# Nanobody substitutions against a PemK/MazF family toxin

The target is a type II toxin-antitoxin system PemK/MazF family toxin from Methanomicrobiaceae.

Target sequence: MVQAGDVVLASGLFPGDRKVRPAVVISGEDPEVILVCPVSSKQPSGAAWVAVDLHDFAEGGLDFFAESYVNLSHRCRIRPSALVGKRKGRLSAETTLAICRYVEEGE

Starting nanobody, numbered sequentially along the chain: QVQLQESGGGLVQAGGSLRLSCAVSGSEIWRFDMDWYRQAPGKQRELVASLSYSARTNYADSVKGRFTITRDNAKNTVYLQMNSLKPEDTAVYYCHAKRAFGSPSDDEYEYWGQGTQVTVSS

In silico complex, binder last:
């Protein structure tokens, strides 16, 4: 039930890292593979990013009141089993389209 | 090189309307939060209207209901429609762009136009 623009919590976003971290879903069309970009509270070094905050959410997103950064250079393929808990929110259609356009065109 | 060029200013009677344009070159406007600011003589520059990359708008209280910010991505242009103009709207209006998407290769994140004069006579 994930789709592009969903904000989820997931494990396994970085090698050797067990931490659960937020991520934006880029694609969820394949039922076995979800493409996501991690979200952090700090601008990622050496990477492309987009800033998001609560105002970019169409639904939910209360945990993202302060500005957060989607790491557009770190694109993770994860299984649905890596998702933790409930979806945290869904970005607006406009924010989702802008992110997906960037990912498709590259940096 | 990202550049912003305003146009559409001029002299107008109170109660009239103007539409300002801001043409952006050197990059695509969907990558930016776009704003209009204004500065009257002897006053500090103030935010008038903002349009985020995700199409969220915000307006100064003094212009709500009278001004509308829009964009046309195909023309790479942002507009400010100003209706019911008042003498206190007299100012130089500036287009402003701030990158919503950043990368390691970007060394500038904000851009300003040179401004266009709006004069509202009573």
């Amino acid at each position: 039930m994930v789709q592009a623009g969903d904000v989820v919590l997931a494990s396994g976003l970085f090698p050797g890292d067990r931490k659960v971290r937020p991520a934006v879903v880029i694609s969820g069309e394949d039922p076995e593979v979800i493409l996501v970009c991690p979200v952090s509270s700090k601008q990622p070094s050496g990477a492309a990013w987009v800033a998001v905050d609560l105002h970019d959410f169409a639904e939910g997103g209360l945990d993202f009141f302060a500005e957060s950064y989607v790491n557009l250079s770190h694109r993770c393929r994860i299984r649905p089993s890596a998702l933790v808990g409930k979806r945290k929110g869904r970005l607006s259609a406009e924010t989702t389209l802008a992110i997906c356009r960037y990912v498709e065109e590259g940096e | 090189q990202v550049q912003l060029q305003e146009s559409g200013g001029g002299l107008v009677q109170a109660g009239g309307s103007l539409r300002l344009s801001c043409a952006v070159s050197g990059s695509e406007i969907w990558r930016f939060d776009m704003d209009w600011y204004r500065q009257a003589p002897g006053k500090q520059r103030e935010l008038v209207a903002s349009l985020s990359y995700s199409a969220r708008t915000n307006y100064a209280d003094s212009v709500k209901g009278r001004f509308t910010i829009t964009r046309d991505n195909a023309k790479n242009t942002v507009y400010l429609q100003m209706n019911s103009l008042k003498p206190e709207d007299t100012a130089v209006y500036y287009c402003h762009a701030k990158r919503a998407f950043g990368s390691p290769s970007d060394d500038e994140y904000e851009y300003w136009g040179q401004g266009t004069q709006v004069t509202v006579s009573s």

Every structure and outcome here is a computed prediction, with no binding experiment behind it.

## CDR3 and CDR1 at the target surface

The first candidate combines p.Ala100Gln and p.Gly102Asp in CDR3. Ala100 grazes target Trp49, Val50 and Ala51, while Gly102 makes a backbone-to-backbone hydrogen bond with target Trp49. The pair comes out far behind the starting design, our initial reference, and no reliable binding arrangement is predicted. Crowding by glutamine or the charge of aspartate could disturb the pairing with this target strand, but their effects cannot be separated.

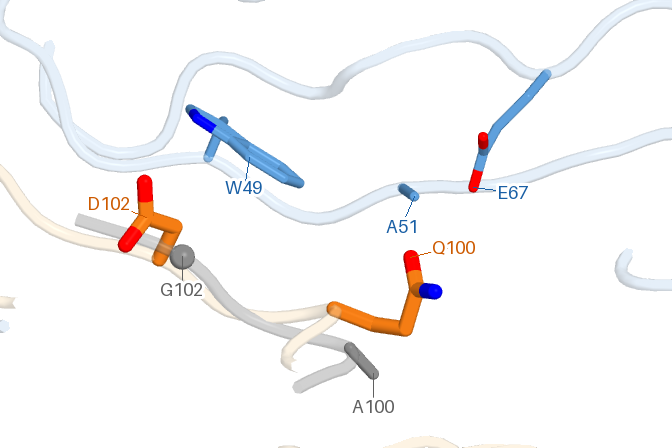
Substitutions p.Ala100Gln and p.Gly102Asp near target Trp49, Ala51 and Glu67, with old side chains gray, new ones orange and target residues blue. Only one of the repeated predictions is pictured each time, with dashes for its possible hydrogen bonds; the description keeps to bonds found in a majority of the models.

In CDR1, p.Ile29Leu changes a residue with no consistent target contact. It is predicted to be neutral. Leucine also stays off the target, so this exchange of similar hydrocarbons probably goes unnoticed at the interface.

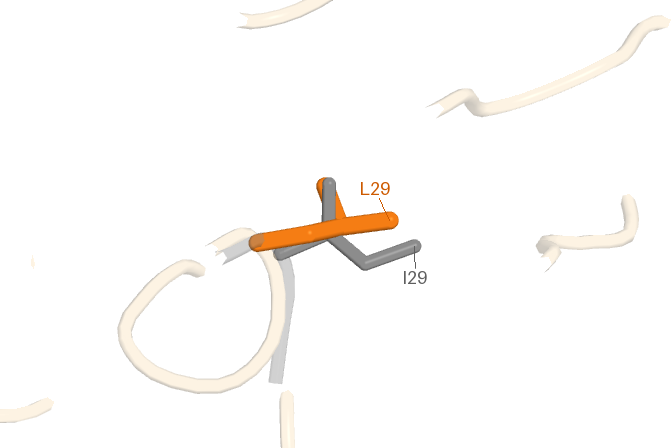
Substitution p.Ile29Leu, with no target residue close enough to draw.

Next, p.Pro104Glu replaces a CDR3 proline resting against the target's loop residues Gly46 and Ala47. The candidate comes out level with the reference. Glutamate lies against target Ser45 and hydrogen bonds to the Gly46 backbone, while binder Ala100 gains a backbone hydrogen bond with target Ala51. These contacts may simply offset the loss of proline's packing, and the reference stands.

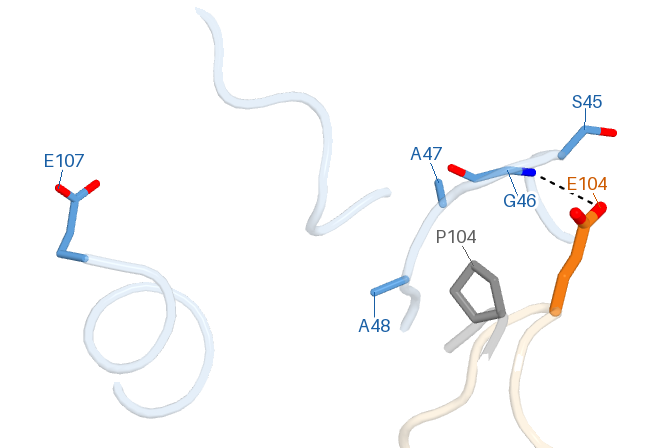
Substitution p.Pro104Glu beside target Ser45, Gly46, Ala47, Ala48 and Glu107.

## CDR2 and CDR1 along the target helix

With p.Tyr53Gly, CDR2 gives up a ring that sits against target Val50, on a strand, and Thr95 and Ala98, on a helix. The prediction is strongly deleterious. The model finds no convincing placement for the nanobody, presumably because glycine leaves this largely nonpolar patch uncovered and makes the loop more flexible.

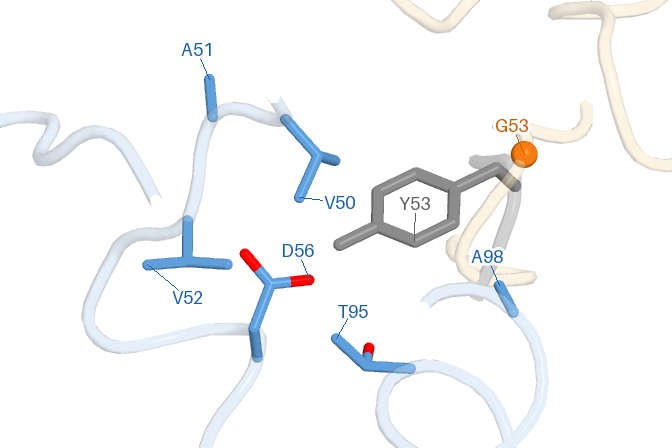
Substitution p.Tyr53Gly with target Val50, Ala51, Val52, Asp56, Thr95 and Ala98.

Another candidate pairs p.Arg31Leu in CDR1 with p.Asp107Glu in CDR3. Arg31 forms a salt bridge with target Glu105, and Asp107 has no lasting contact. This one comes out far ahead in the prediction and becomes the reference, carrying both substitutions forward. Leu31 settles against target Tyr102, binder Glu107 stays free, and binder Ala100 gains a backbone hydrogen bond with target Ala51. Covering an aromatic ring may be worth more than a salt bridge that competes with water, although neither substitution is tested alone.

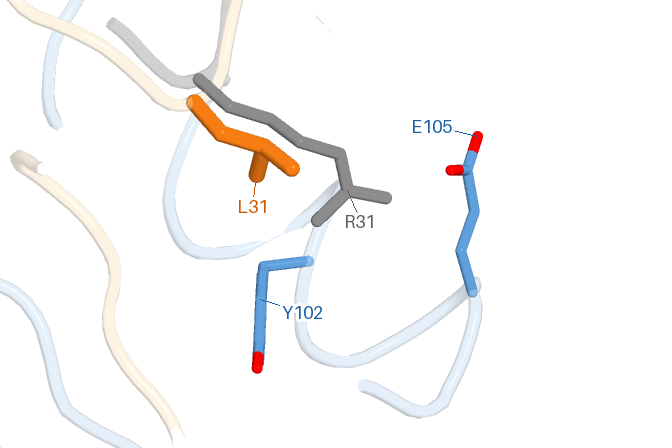
Substitution p.Arg31Leu near target Tyr102 and Glu105.

Back in CDR2, p.Ser54Asn alters a serine tucked against target Glu94 and Thr95. It comes out behind the reference. Asparagine keeps those contacts and adds hydrogen bonds to target Asp56 and Thr95, so the contacts do not explain the loss. The larger amide may be harder to accommodate.

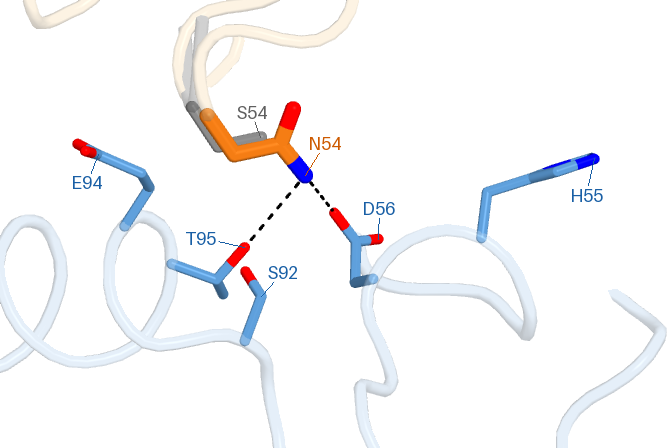
Substitution p.Ser54Asn among target His55, Asp56, Ser92, Glu94 and Thr95.

The CDR3 substitutions p.Arg99Lys and p.Pro104Phe arrive together. Arg99 brushes target Trp49, and Pro104 lies against target Gly46 and Ala47. Their combined effect is predicted to be strongly deleterious. Lys99 makes no regular contact, and Phe104 retains only target Gly46. Since glutamate is tolerated at 104, losing proline is unlikely to be the whole story; the bulky ring or the loss of arginine could be responsible.

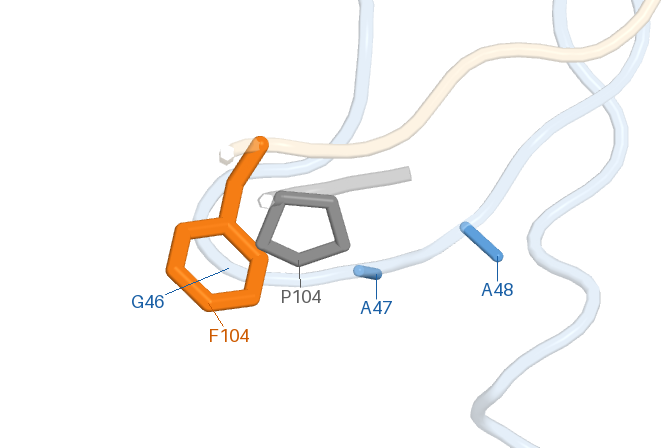
Substitution p.Pro104Phe beside target Gly46, Ala47 and Ala48.

Then comes p.Leu31Val with p.Ser54Asp, changing the leucine on target Tyr102 and the serine against target Glu94 and Thr95. The candidate falls far behind in the prediction. The shorter Val31 no longer reaches the target. Asp54 keeps serine's contacts and hydrogen bonds to target Thr95, but brings a negative charge close to target Asp56. Lost packing and repulsion are both plausible causes.

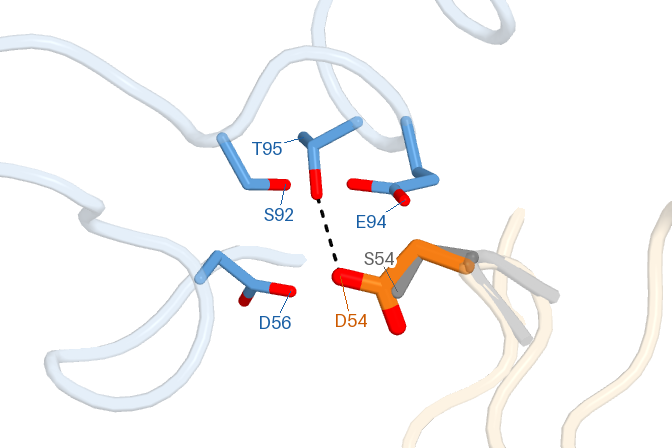
Substitution p.Ser54Asp near target Asp56, Ser92, Glu94 and Thr95.

## The patch between target strand and helix

One candidate joins p.Glu28Trp in CDR1 to p.Phe101Arg in CDR3. Glu28 sits near the similarly charged target Glu105, while Phe101 nestles among target Val50, Leu72, Ala98, Ile99 and Tyr102. The predicted effect is heavily deleterious, and the complex has no dependable modelled structure. Putting a charge into that hydrophobic pocket is the likelier problem, though the tryptophan may contribute.

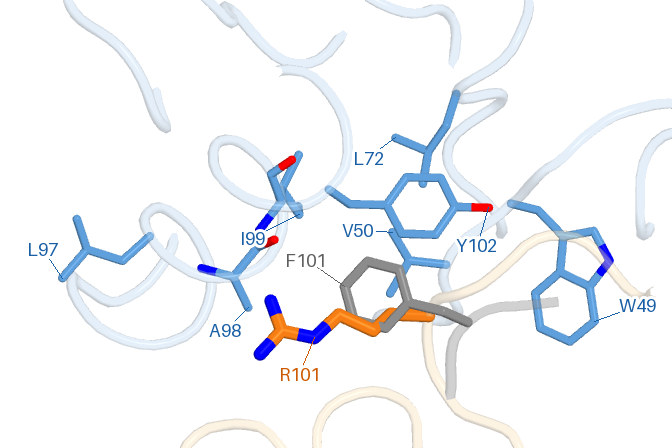
Substitution p.Phe101Arg, laid onto the earlier design's pose, with target Trp49, Val50, Leu72, Leu97, Ala98, Ile99 and Tyr102.

The substitution p.Tyr53Trp enlarges the ring that covers target Val50, Thr95 and Ala98. It comes out well behind the reference. Tryptophan touches the same residues, but CDR1 loses the contacts of Trp30 with target Arg101 and of Leu31 with target Tyr102. Binder Glu28 also moves away from target Glu105, and binder Lys98 gains a salt bridge with target Glu67. The larger ring seems to shift the whole nanobody at CDR1's expense.

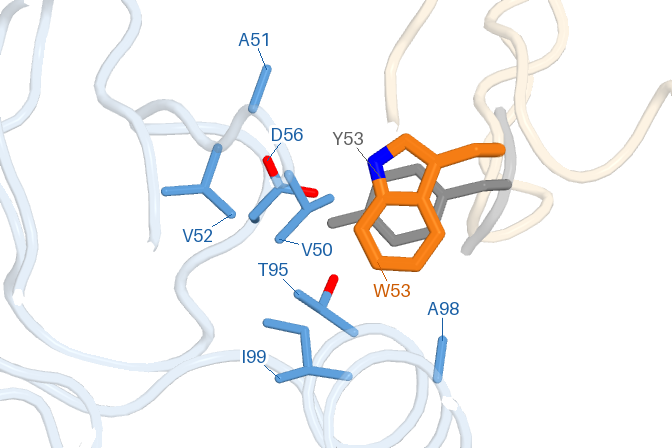
Substitution p.Tyr53Trp with target Val50, Ala51, Val52, Asp56, Thr95, Ala98 and Ile99.

Likewise, p.Phe101Trp puts a larger ring in the pocket formed by target Val50, Leu72, Ala98, Ile99 and Tyr102. This too is predicted to be strongly deleterious. The pocket contacts persist, but binder Trp30 loses target Arg101 and Tyr102, and binder Glu28 leaves target Glu105. Target Glu67 now forms a salt bridge with binder Lys98 while lying near the like-charged binder Asp33. Again, extra bulk appears to tilt CDR1 away from the helix.

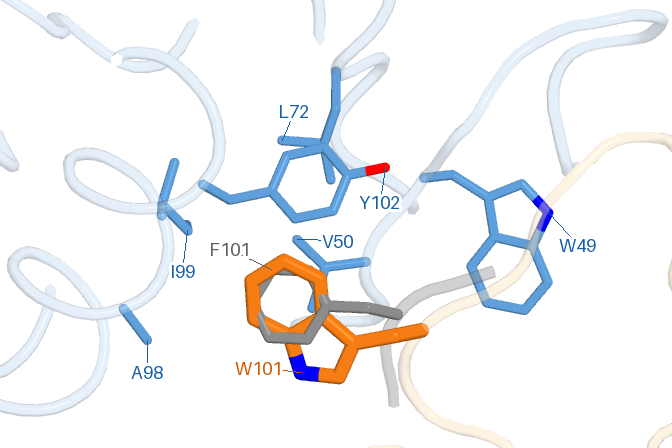
Substitution p.Phe101Trp among target Trp49, Val50, Leu72, Ala98, Ile99 and Tyr102.

At the adjacent CDR3 position, p.Gly102Ile adds a side chain where glycine offers only its backbone hydrogen bond to target Trp49. The change is predicted to be strongly beneficial, and this candidate becomes the reference. Isoleucine keeps the hydrogen bond and also leans against the tryptophan. Binder Ala55 gains contact with target Glu94, Pro104 takes over from Ser103 against target Ala48, and Ala100 loses its backbone bond to target Ala51. A branched hydrocarbon probably helps by covering the indole ring while suiting a strand-like backbone.

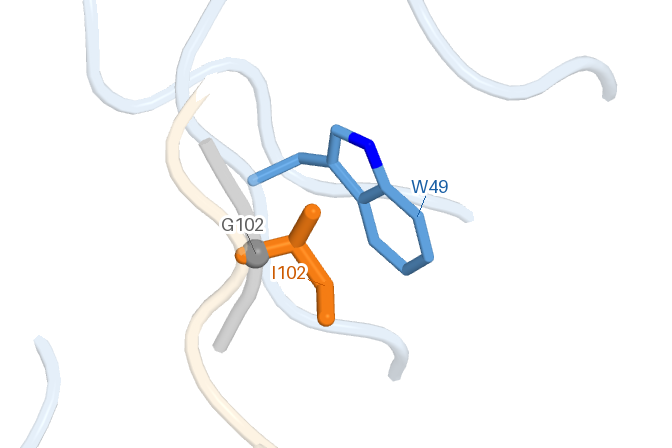
Substitution p.Gly102Ile beside target Trp49.

In CDR2, p.Tyr53Ile offers an aliphatic replacement for the ring against target Val50, Thr95 and Ala98. The prediction puts it far behind. Ile53 only skims target Val50 and Glu94. Binder Ser54 trades its packing against target Glu94 and Thr95 for a hydrogen bond to target Asp56, and binder Pro104 loses target Ala48. Hydrophobicity alone seems insufficient without tyrosine's reach and flat shape.

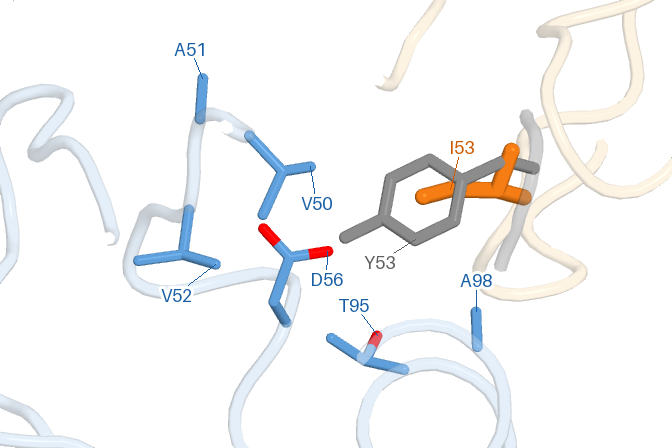
Substitution p.Tyr53Ile with target Val50, Ala51, Val52, Asp56, Thr95 and Ala98.

The next candidate carries p.Trp30Thr and p.Ile102Met. In CDR1, Trp30 lies across target Ala98, Arg101 and Tyr102, while Ile102 both touches and hydrogen bonds to target Trp49. Together they come out behind the reference. Thr30 has no persistent contact, Met102 preserves both interactions with target Trp49, and binder Pro104 loses target Ala48. Uncovering the helix is the more obvious cost, but methionine cannot be cleared.

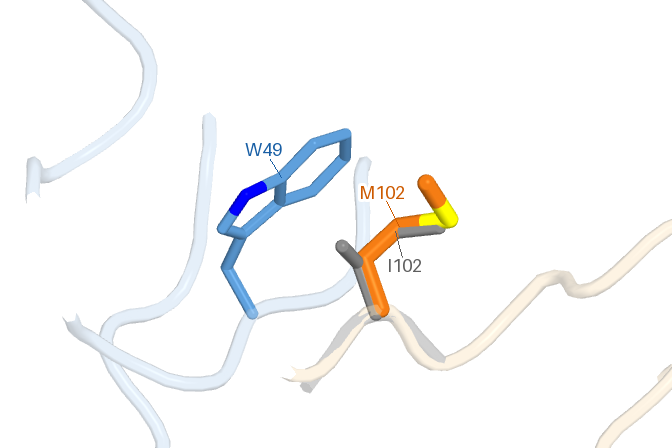
Substitution p.Ile102Met beside target Trp49.

## The rim and center of the interface

In CDR3, p.Ser103Gly trims a residue that only lightly meets target Ala48, Tyr102 and Glu107. The predicted effect is neutral, leaving the reference unchanged. Glycine makes similarly faint contact with target Ala47, Ala48 and Tyr102, suggesting that the serine side chain contributes little.

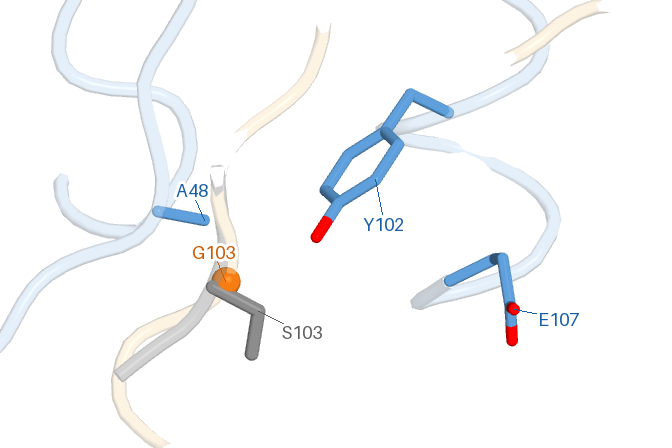
Substitution p.Ser103Gly near target Ala48, Tyr102 and Glu107.

With p.Arg56Ser, CDR2 loses a long side chain lying against target His55. This also comes out about even and is not retained. Serine scarcely reaches the histidine, so that contact is probably dispensable.

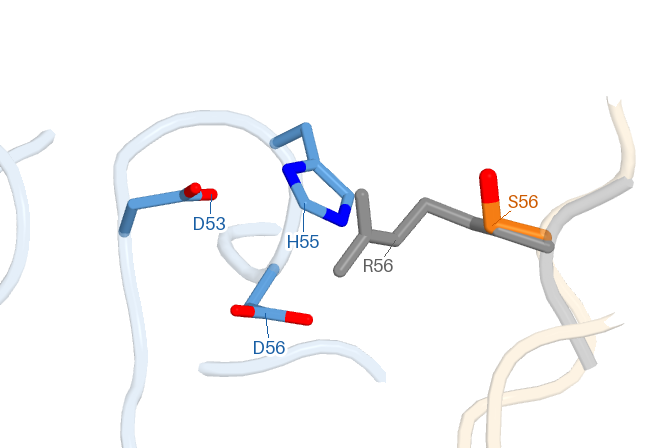
Substitution p.Arg56Ser near target Asp53, His55 and Asp56.

The substitution p.Tyr53Lys puts a flexible, positive side chain in place of the ring on target Val50, Thr95 and Ala98. It is predicted to be deleterious, though less so than glycine, tryptophan or isoleucine were against their references. Lysine retains target Val50, hydrogen bonds to the target's Ala51 backbone and forms a salt bridge with target Asp56. Binder Arg71 gains a salt bridge with target Glu94, but Ser54 loses its packing against target Glu94 and Thr95. The polar gains may partly repay the lost coverage of the helix.

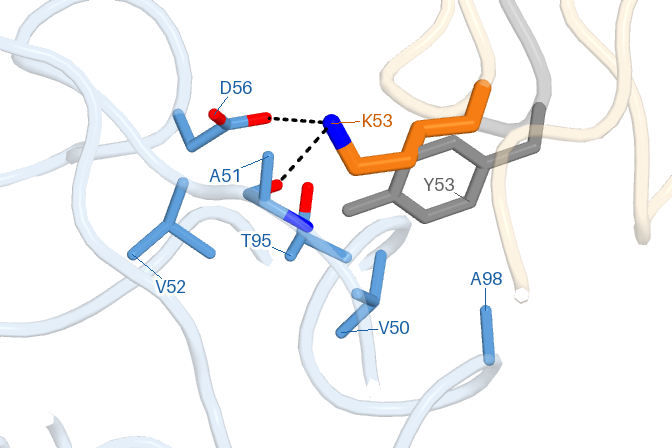
Substitution p.Tyr53Lys with target Val50, Ala51, Val52, Asp56, Thr95 and Ala98.

In CDR3, p.Phe101His changes the ring seated among target Val50, Leu72, Ala98, Ile99 and Tyr102. The candidate comes out far behind, with no trustworthy docking predicted. Histidine is smaller and more polar, so it likely fills the pocket poorly and is costly to remove from water.

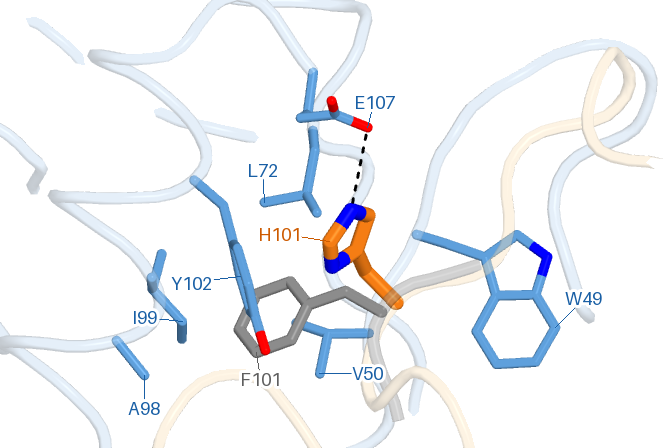
Substitution p.Phe101His among target Trp49, Val50, Leu72, Ala98, Ile99, Tyr102 and Glu107.

## What this target wants from a binder

The best design carries p.Arg31Leu, p.Gly102Ile and p.Asp107Glu. It comes out far ahead of the starting nanobody in the prediction, with a confidently modelled interface.

Final sequence: QVQLQESGGGLVQAGGSLRLSCAVSGSEIWLFDMDWYRQAPGKQRELVASLSYSARTNYADSVKGRFTITRDNAKNTVYLQMNSLKPEDTAVYYCHAKRAFISPSDEEYEYWGQGTQVTVSS

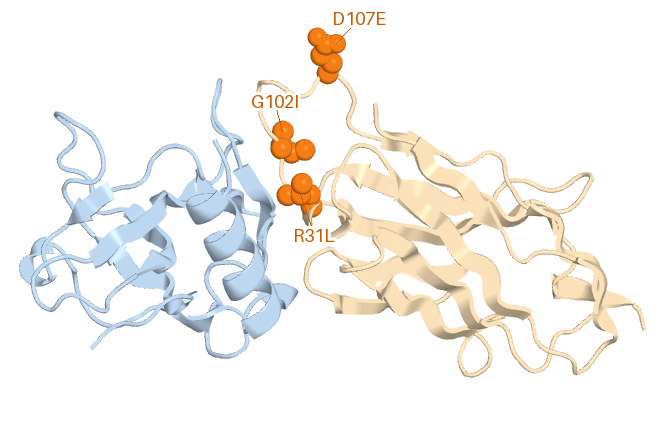
The whole final complex, with the target pale blue, the binder pale orange and side chains that differ from the start as orange spheres.

The predictions favor closely fitted aromatic rings at the center: binder Phe101 in the hydrophobic pocket between strand and helix, and Tyr53 across target Val50, Thr95 and Ala98. Every replacement tried at these positions comes out behind, including the larger tryptophan. At binder position 102, they favor a hydrophobic side chain such as isoleucine, which covers target Trp49 while preserving the backbone hydrogen bond.

Along the helix, the favored arrangement has binder Trp30 and Leu31 against target Tyr102, although the evidence for both comes from paired substitutions. Binder position 54 does best with its small, neutral serine. Positions 29, 56 and 103 tolerate the changes tried, and 104 accepts glutamate.

The predictions argue against polar or charged residues in the pocket of binder Phe101, extra bulk that displaces CDR1, and probably a negative charge beside target Asp56. New hydrogen bonds and salt bridges are not reliable signs of progress here; the modelled gains accompany added nonpolar contact with the target's aromatic rings.